The target is the cellobiose-specific IIA component of the PTS system from Bacillaceae.

Target sequence: MMDRQEETIFQMILHSGNGKSLAMEAISFARMDNFSEAENALKEAEKEINEAHRLQTALIQEEVSGKGIPVSLLMVHAQDHLMTAITVKELANELIRLYRKMNGGEKE

Starting minibinder: SIKEELLTQVEILKIQAKELYKEVEKKKKETGDEKYNIYLRVIKLLLRFLNGAKRRMKSKKSDFNEEQSTEDVSTGIMFLSLLIEVFAN

In silico complex, binder last:
């Protein structure tokens, strides 16, 4: 039967994956001049990534308190997803700003 | 097309996840064990993830992203397989 720490790892994977996918979608929206949708997708990506980060923090707190679990490939996979999602979200924010500048500059 | 193949895989995963959800509900009812709620929560999150992937693949307001869509499907396959194994044990 799945335990609470395993549930946390699974939730990290899904929230990180969804966050990354939403950040990539935000870039696509901005490329197509759909900046309102781009901002909304980025906001939703931030919510997903923040939840995954909260879950990682909870695992770290348990480890510091002596209730940690052994490192597993599943935990490493979850960590990879989180770091990748954070990086993609940060780059998506910069790319959205670039696309806005390109669109606004042509209007001027 | 790859997009149609990925969409088909998402629908199959959703069907399998919904079937697993029903099996977990049945087991919870039979045993009275509230720990099965952990599985129900995680399966619901998986279904939300798969619905998001489908919506993005079908969006007319964004480009189709093959690489990201393939990763989403791969995540779904791995996750469902792990849930089935953990539930069976």
């Amino acid at each position: 039967m799945m335990d609470r720490q395993e549930e946390t790892i699974f939730q990290m994977i899904l929230h990180s994956g969804n966050g990354k996918s939403l950040a990539m979608e935000a870039i696509s929206f901005a490329r197509m001049d759909n900046f309102s949708e781009a901002e909304n997708a980025l906001k939703e990506a931030e919510k997903e990534i923040n939840e995954a980060h909260r879950l990682q923090t909870a695992l770290i707190q348990e480890e510091v308190s002596g209730k940690g679990i052994p490192v597993s490939l599943l935990m490493v996979h979850a960590q990879d997803h989180l770091m990748t999602a954070i990086t993609v979200k940060e780059l998506a924010n910069e790319l959205i700003r670039l696309y806005r500048k390109m669109n606004g500059g042509e209007k001027e | 097309s790859i997009k149609e193949e990925l969409l088909t895989q998402v629908e199959i995963l959703k069907i399998q996840a919904k079937e697993l959800y029903k099996e977990v509900e049945k087991k919870k009812k039979e045993t009275g064990d509230e720990k099965y709620n952990i599985y129900l929560r995680v399966i619901k999150l998986l279904l939300r993830f798969l619905n998001g992937a489908k919506r993005r693949m079908k969006s007319k307001k964004s480009d189709f992203n093959e690489e990201q869509s393939t990763e989403d499907v791969s995540t779904g396959i791995m996750f469902l397989s792990l849930l089935i194994e953990v539930f069976a044990n």

All structures and binding effects described here are computed predictions, not measurements.

The first step is S to A at position 62, in the binder loop between helices 2 and 3, where serine rests against target S28 and F29. Predicted binding is improved, and this variant becomes the current lead. Alanine keeps those contacts, and binder K61 now also lies against target N34. A small nonpolar side chain probably suits the spot beside the aromatic ring.

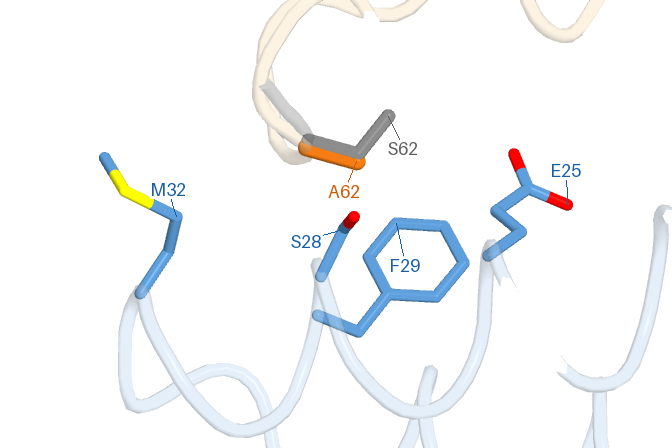
S (gray) to A (orange) at position 62, with target E25, S28, F29 and M32 in blue. Only one of the repeated predictions is pictured each time, with dashes for its possible hydrogen bonds; only those that persist from model to model count as bonds in the text.

Next comes K to V at position 61. This loop lysine touches target F29 and N34, makes a backbone hydrogen bond with N34 and forms a salt bridge with E37. Predicted affinity decreases sharply, and lysine stays. The variant cannot be placed reliably on the target, but a short, branched, uncharged side chain presumably forfeits the salt bridge and may strain the loop.

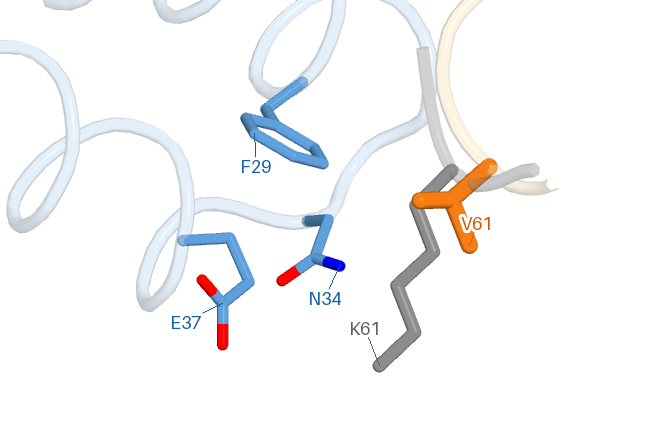
K to V at position 61, with target F29, N34 and E37.

In helix 2, R to K at position 55 replaces an arginine paired with target E25. The substitution is predicted to diminish binding and is dropped. Lysine finds no stable partner, although binder D63 gains packing against target R31. Positive charge alone seems insufficient without arginine's reach and broad guanidinium group.

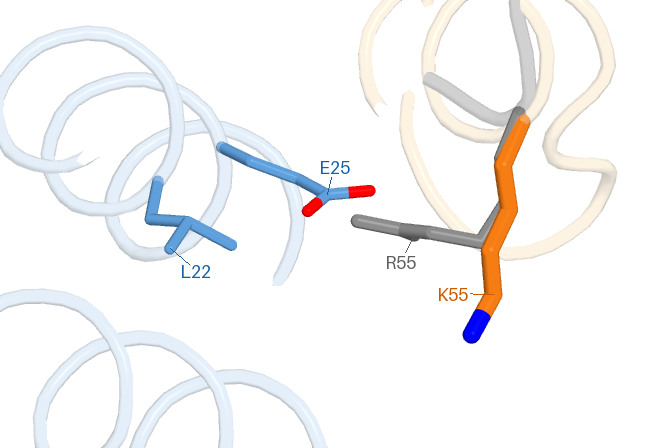
R to K at position 55, with target L22 and E25.

N to D at position 65 alters a loop residue that only grazes target M24. Predicted binding is essentially unchanged, so asparagine remains. Binder Q68 gains a hydrogen bond to target K20, but the aspartate stays peripheral, which may be why its charge matters little.

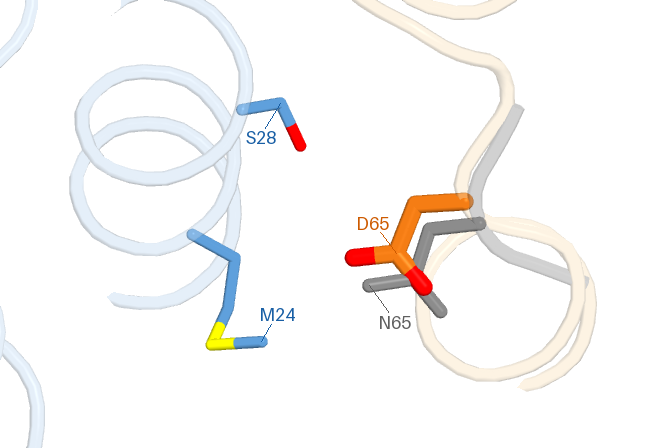
N to D at position 65, with target M24 and S28.

D to E at position 63 lengthens the loop acid that pairs with target R31. This step is predicted to be neutral and is not adopted. Glutamate preserves the salt bridge, touches target M32 and adds a backbone hydrogen bond with S28, while binder K61 loses its packing against target N34. The gains and the loss may cancel.

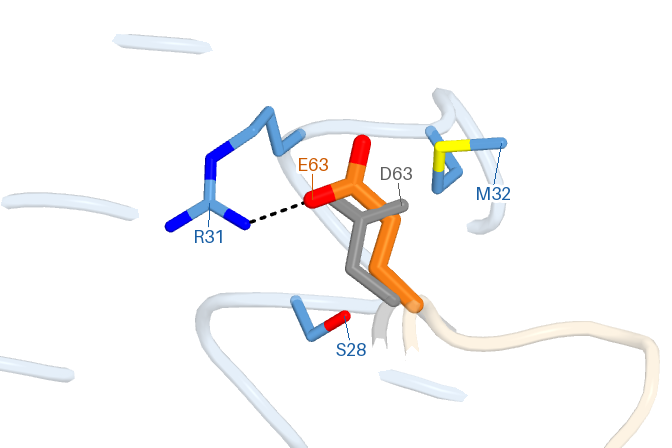
D to E at position 63, with target S28, R31 and M32.

A to L at position 62 enlarges the residue beside target S28 and F29. The variant is inferior to the current lead by the score, and alanine is retained. Leucine contacts target E25 and F29. Binder R56 gains a salt bridge with target E25 but loses its hydrogen bond to N18, and binder K61 lets go of target N34. The extra bulk appears to displace neighbouring interactions.

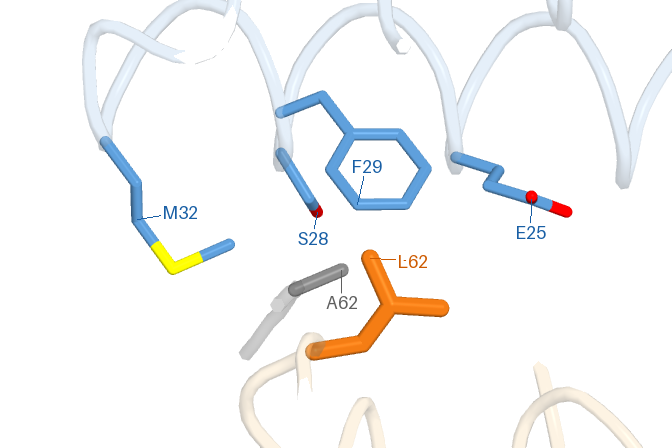
A to L at position 62, with target E25, S28, F29 and M32.

I to K at position 38 changes a helix 2 residue lying against target M2 and E7. Predicted affinity increases greatly, and the substitution joins the current lead. Lysine keeps those contacts and reaches target D3, while binder V42 now meets target M2. Its hydrocarbon stem probably replaces the isoleucine's packing while its charge complements the nearby acids, though no salt bridge is modelled.

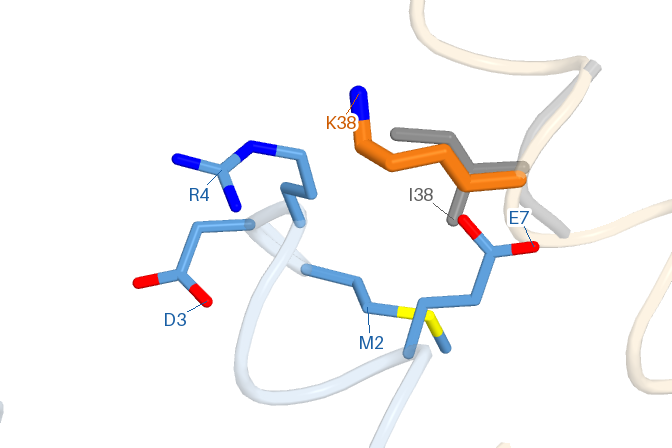
I to K at position 38, with target M2, D3, R4 and E7.

In helix 3, Q to L at position 68 replaces a glutamine that hydrogen bonds to target S21 and sits against S21 and M24. Predicted binding is reduced, and the variant is set aside. Leucine preserves the packing without the hydrogen bond, suggesting that a purely nonpolar group fits this partly polar site less well.

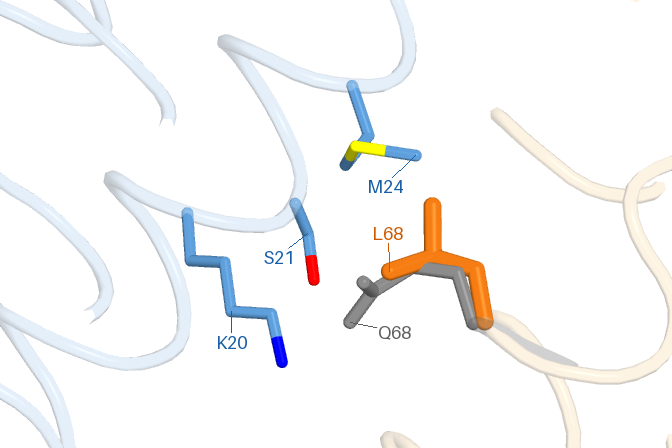
Q to L at position 68, with target K20, S21 and M24.

Q to N at position 68 instead shortens the same glutamine while keeping an amide. It is predicted to be deleterious, so glutamine stays. Asparagine retains both the hydrogen bond and the packing, while distant binder L83 loses contact with target F10. The local contacts do not explain the result, though side-chain length may matter.

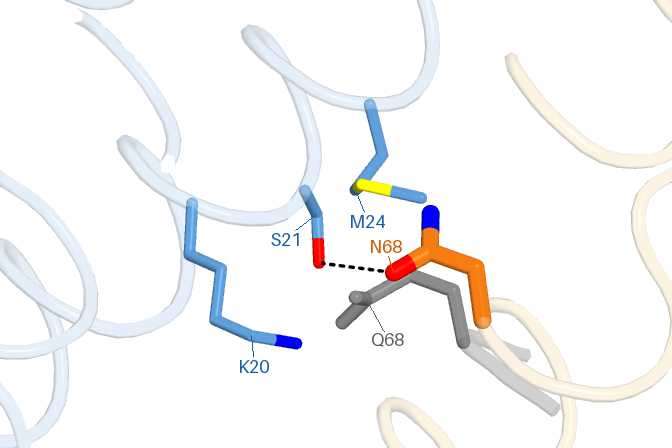
Q to N at position 68, with target K20, S21 and M24.

R to Y at position 48 exchanges a helix 2 arginine that forms a salt bridge with target E48. The variant is about equal by the score and is not carried forward. Tyrosine hydrogen bonds to the same glutamate, apparently an adequate replacement. Elsewhere, binder R56 meets target L22 and takes over the hydrogen bond to target S21 from binder Q68.

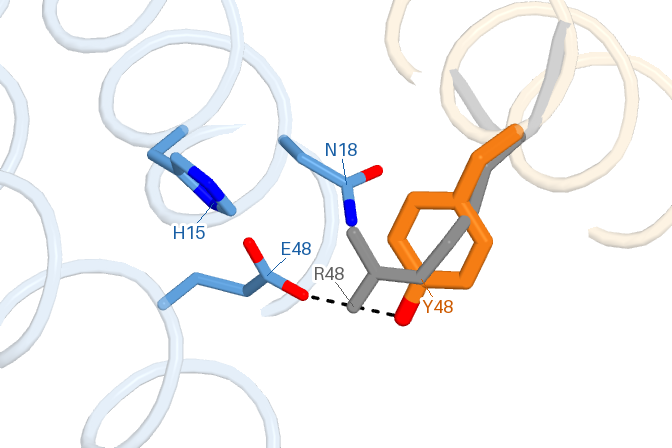
R to Y at position 48, with target H15, N18 and E48.

Y to F at position 39 removes the hydroxyl from a helix 2 residue that touches target M1 and M2 and hydrogen bonds to the M2 backbone. Predicted affinity holds about steady, and tyrosine is kept. Phenylalanine loses the bond but still lies against the methionines, so the ring probably supplies most of the benefit.

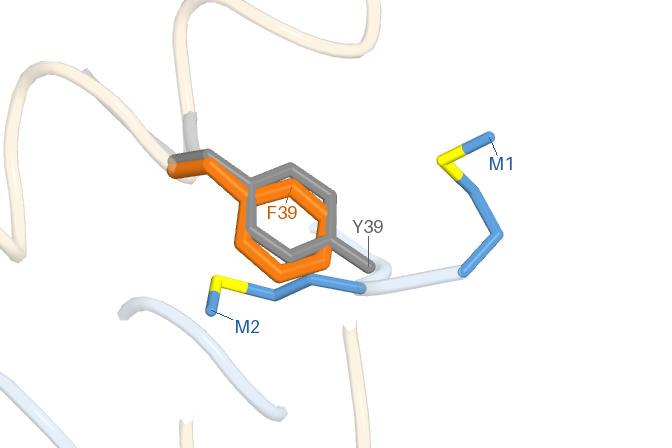
Y to F at position 39, with target M1 and M2.

The next step is R to N at position 56, in helix 2, where arginine hydrogen bonds to target N18 and lies along S21 and E25. It is predicted to diminish binding severely and is discarded. No dependable model of the complex emerges. Asparagine is plausibly too short to span these residues, and it offers no positive charge near target E25.

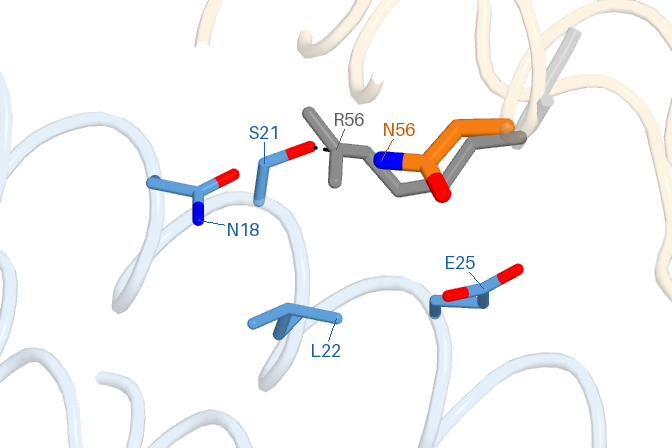
R to N at position 56, with target N18, S21, L22 and E25.

L to V at position 46 trims a helix 2 side chain in contact with target L14. The variant is far inferior by the score, so leucine remains. Valine still touches target L14, leaving the size of the effect unexplained by contacts. Looser packing and valine's lower helix propensity are possible causes.

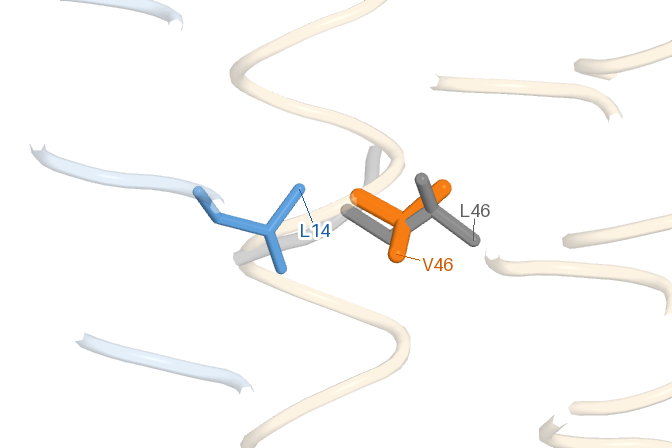
L to V at position 46, with target L14.

K to Q at position 61 returns to the loop lysine that engages target F29, N34 and E37. Predicted affinity decreases, and the current lead stands. Glutamine keeps only the contact with F29. Together with the valine result, this suggests that the site favors both length and positive charge.

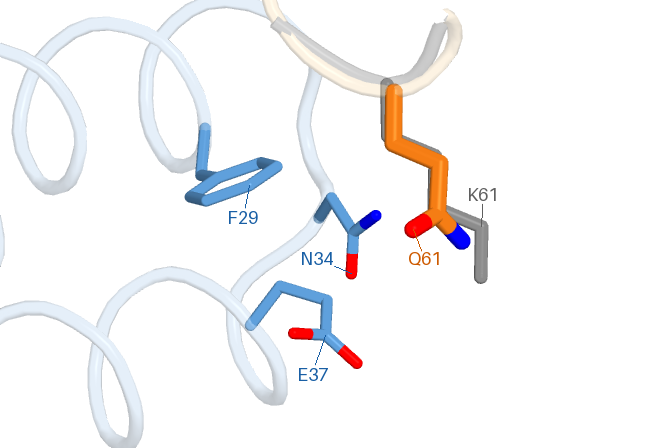
K to Q at position 61, with target F29, N34 and E37.

V to K at position 86 changes a helix 3 residue resting on target M1 and M2. The substitution is predicted to boost binding and enters the current lead. Lysine maintains those contacts and adds a salt bridge with target E6, the likely source of the gain.

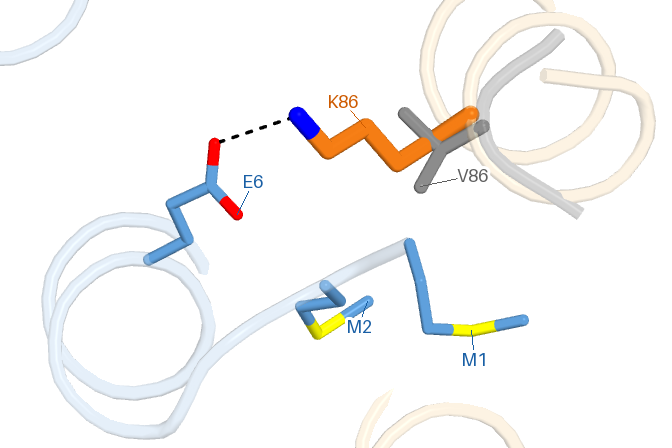
V to K at position 86, with target M1, M2 and E6.

F to E at position 79 replaces a helix 3 ring that sits against target F10, I13 and L14. This step is predicted to be beneficial and is kept. Glutamate touches the same residues. Binder R56 gains contact with target L22 and a hydrogen bond to S21, binder Q68 loses its bond to that serine, and binder D63 adds a backbone hydrogen bond with target S28. Local chemistry does not readily explain an acid being favored on this nonpolar patch, so the benefit may come from the adjustments elsewhere.

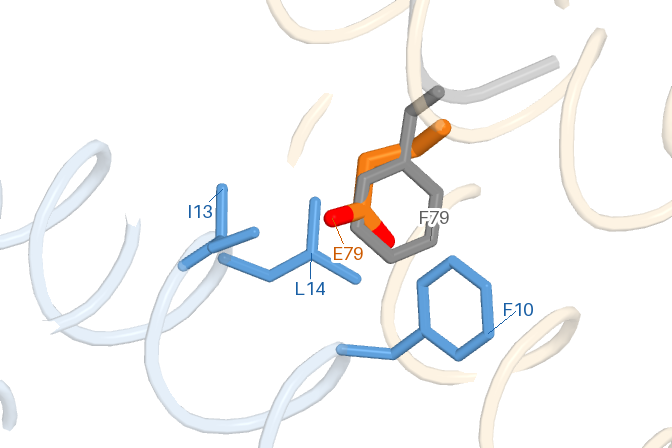
F to E at position 79, with target F10, I13 and L14.

The best design of the series carries A62, K38, K86 and E79 and is far superior to the start by the score, with a confidently predicted interface.

Its sequence: SIKEELLTQVEILKIQAKELYKEVEKKKKETGDEKYNKYLRVIKLLLRFLNGAKRRMKSKKADFNEEQSTEDVSTGIMELSLLIEKFAN

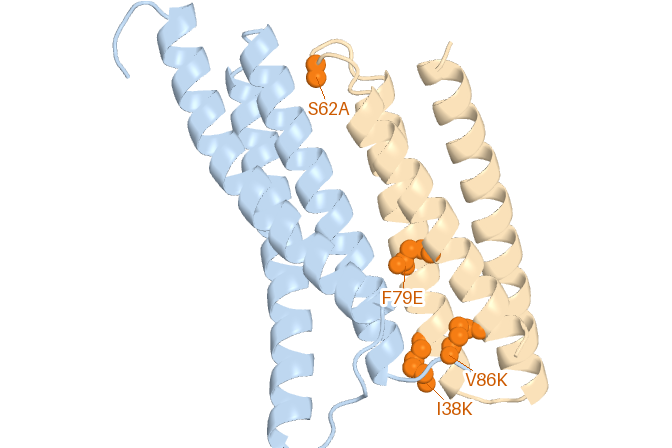
The whole final complex, with the target pale blue, the binder pale orange and the side chains that differ from the start as orange spheres.

The predictions favor a binder that covers the target's nonpolar surface around F10 and L14 and places long, basic side chains near its acidic residues. On the binder, leucine is strongly preferred to valine at 46, and V42, L45, F49 and L82 share that surface, though they are not varied here. Arginine at 56 and lysine at 61 appear to anchor the interface in and near the loop. Arginine is also preferred at 55, although its salt bridge is absent from the final model. Lysines at 38 and 86 suit the target's N-terminal region, where methionines lie beside acids. Position 62 favors a small nonpolar residue, 68 favors glutamine, and 79 favors glutamate over phenylalanine for uncertain reasons, while 39, 48, 63 and 65 tolerate the alternatives tried.

The predictions argue against adding bulk at binder position 62, removing the long, positive side chains at 56 and 61, and shortening those at 46, 55 and 68, even when the replacement is chemically similar.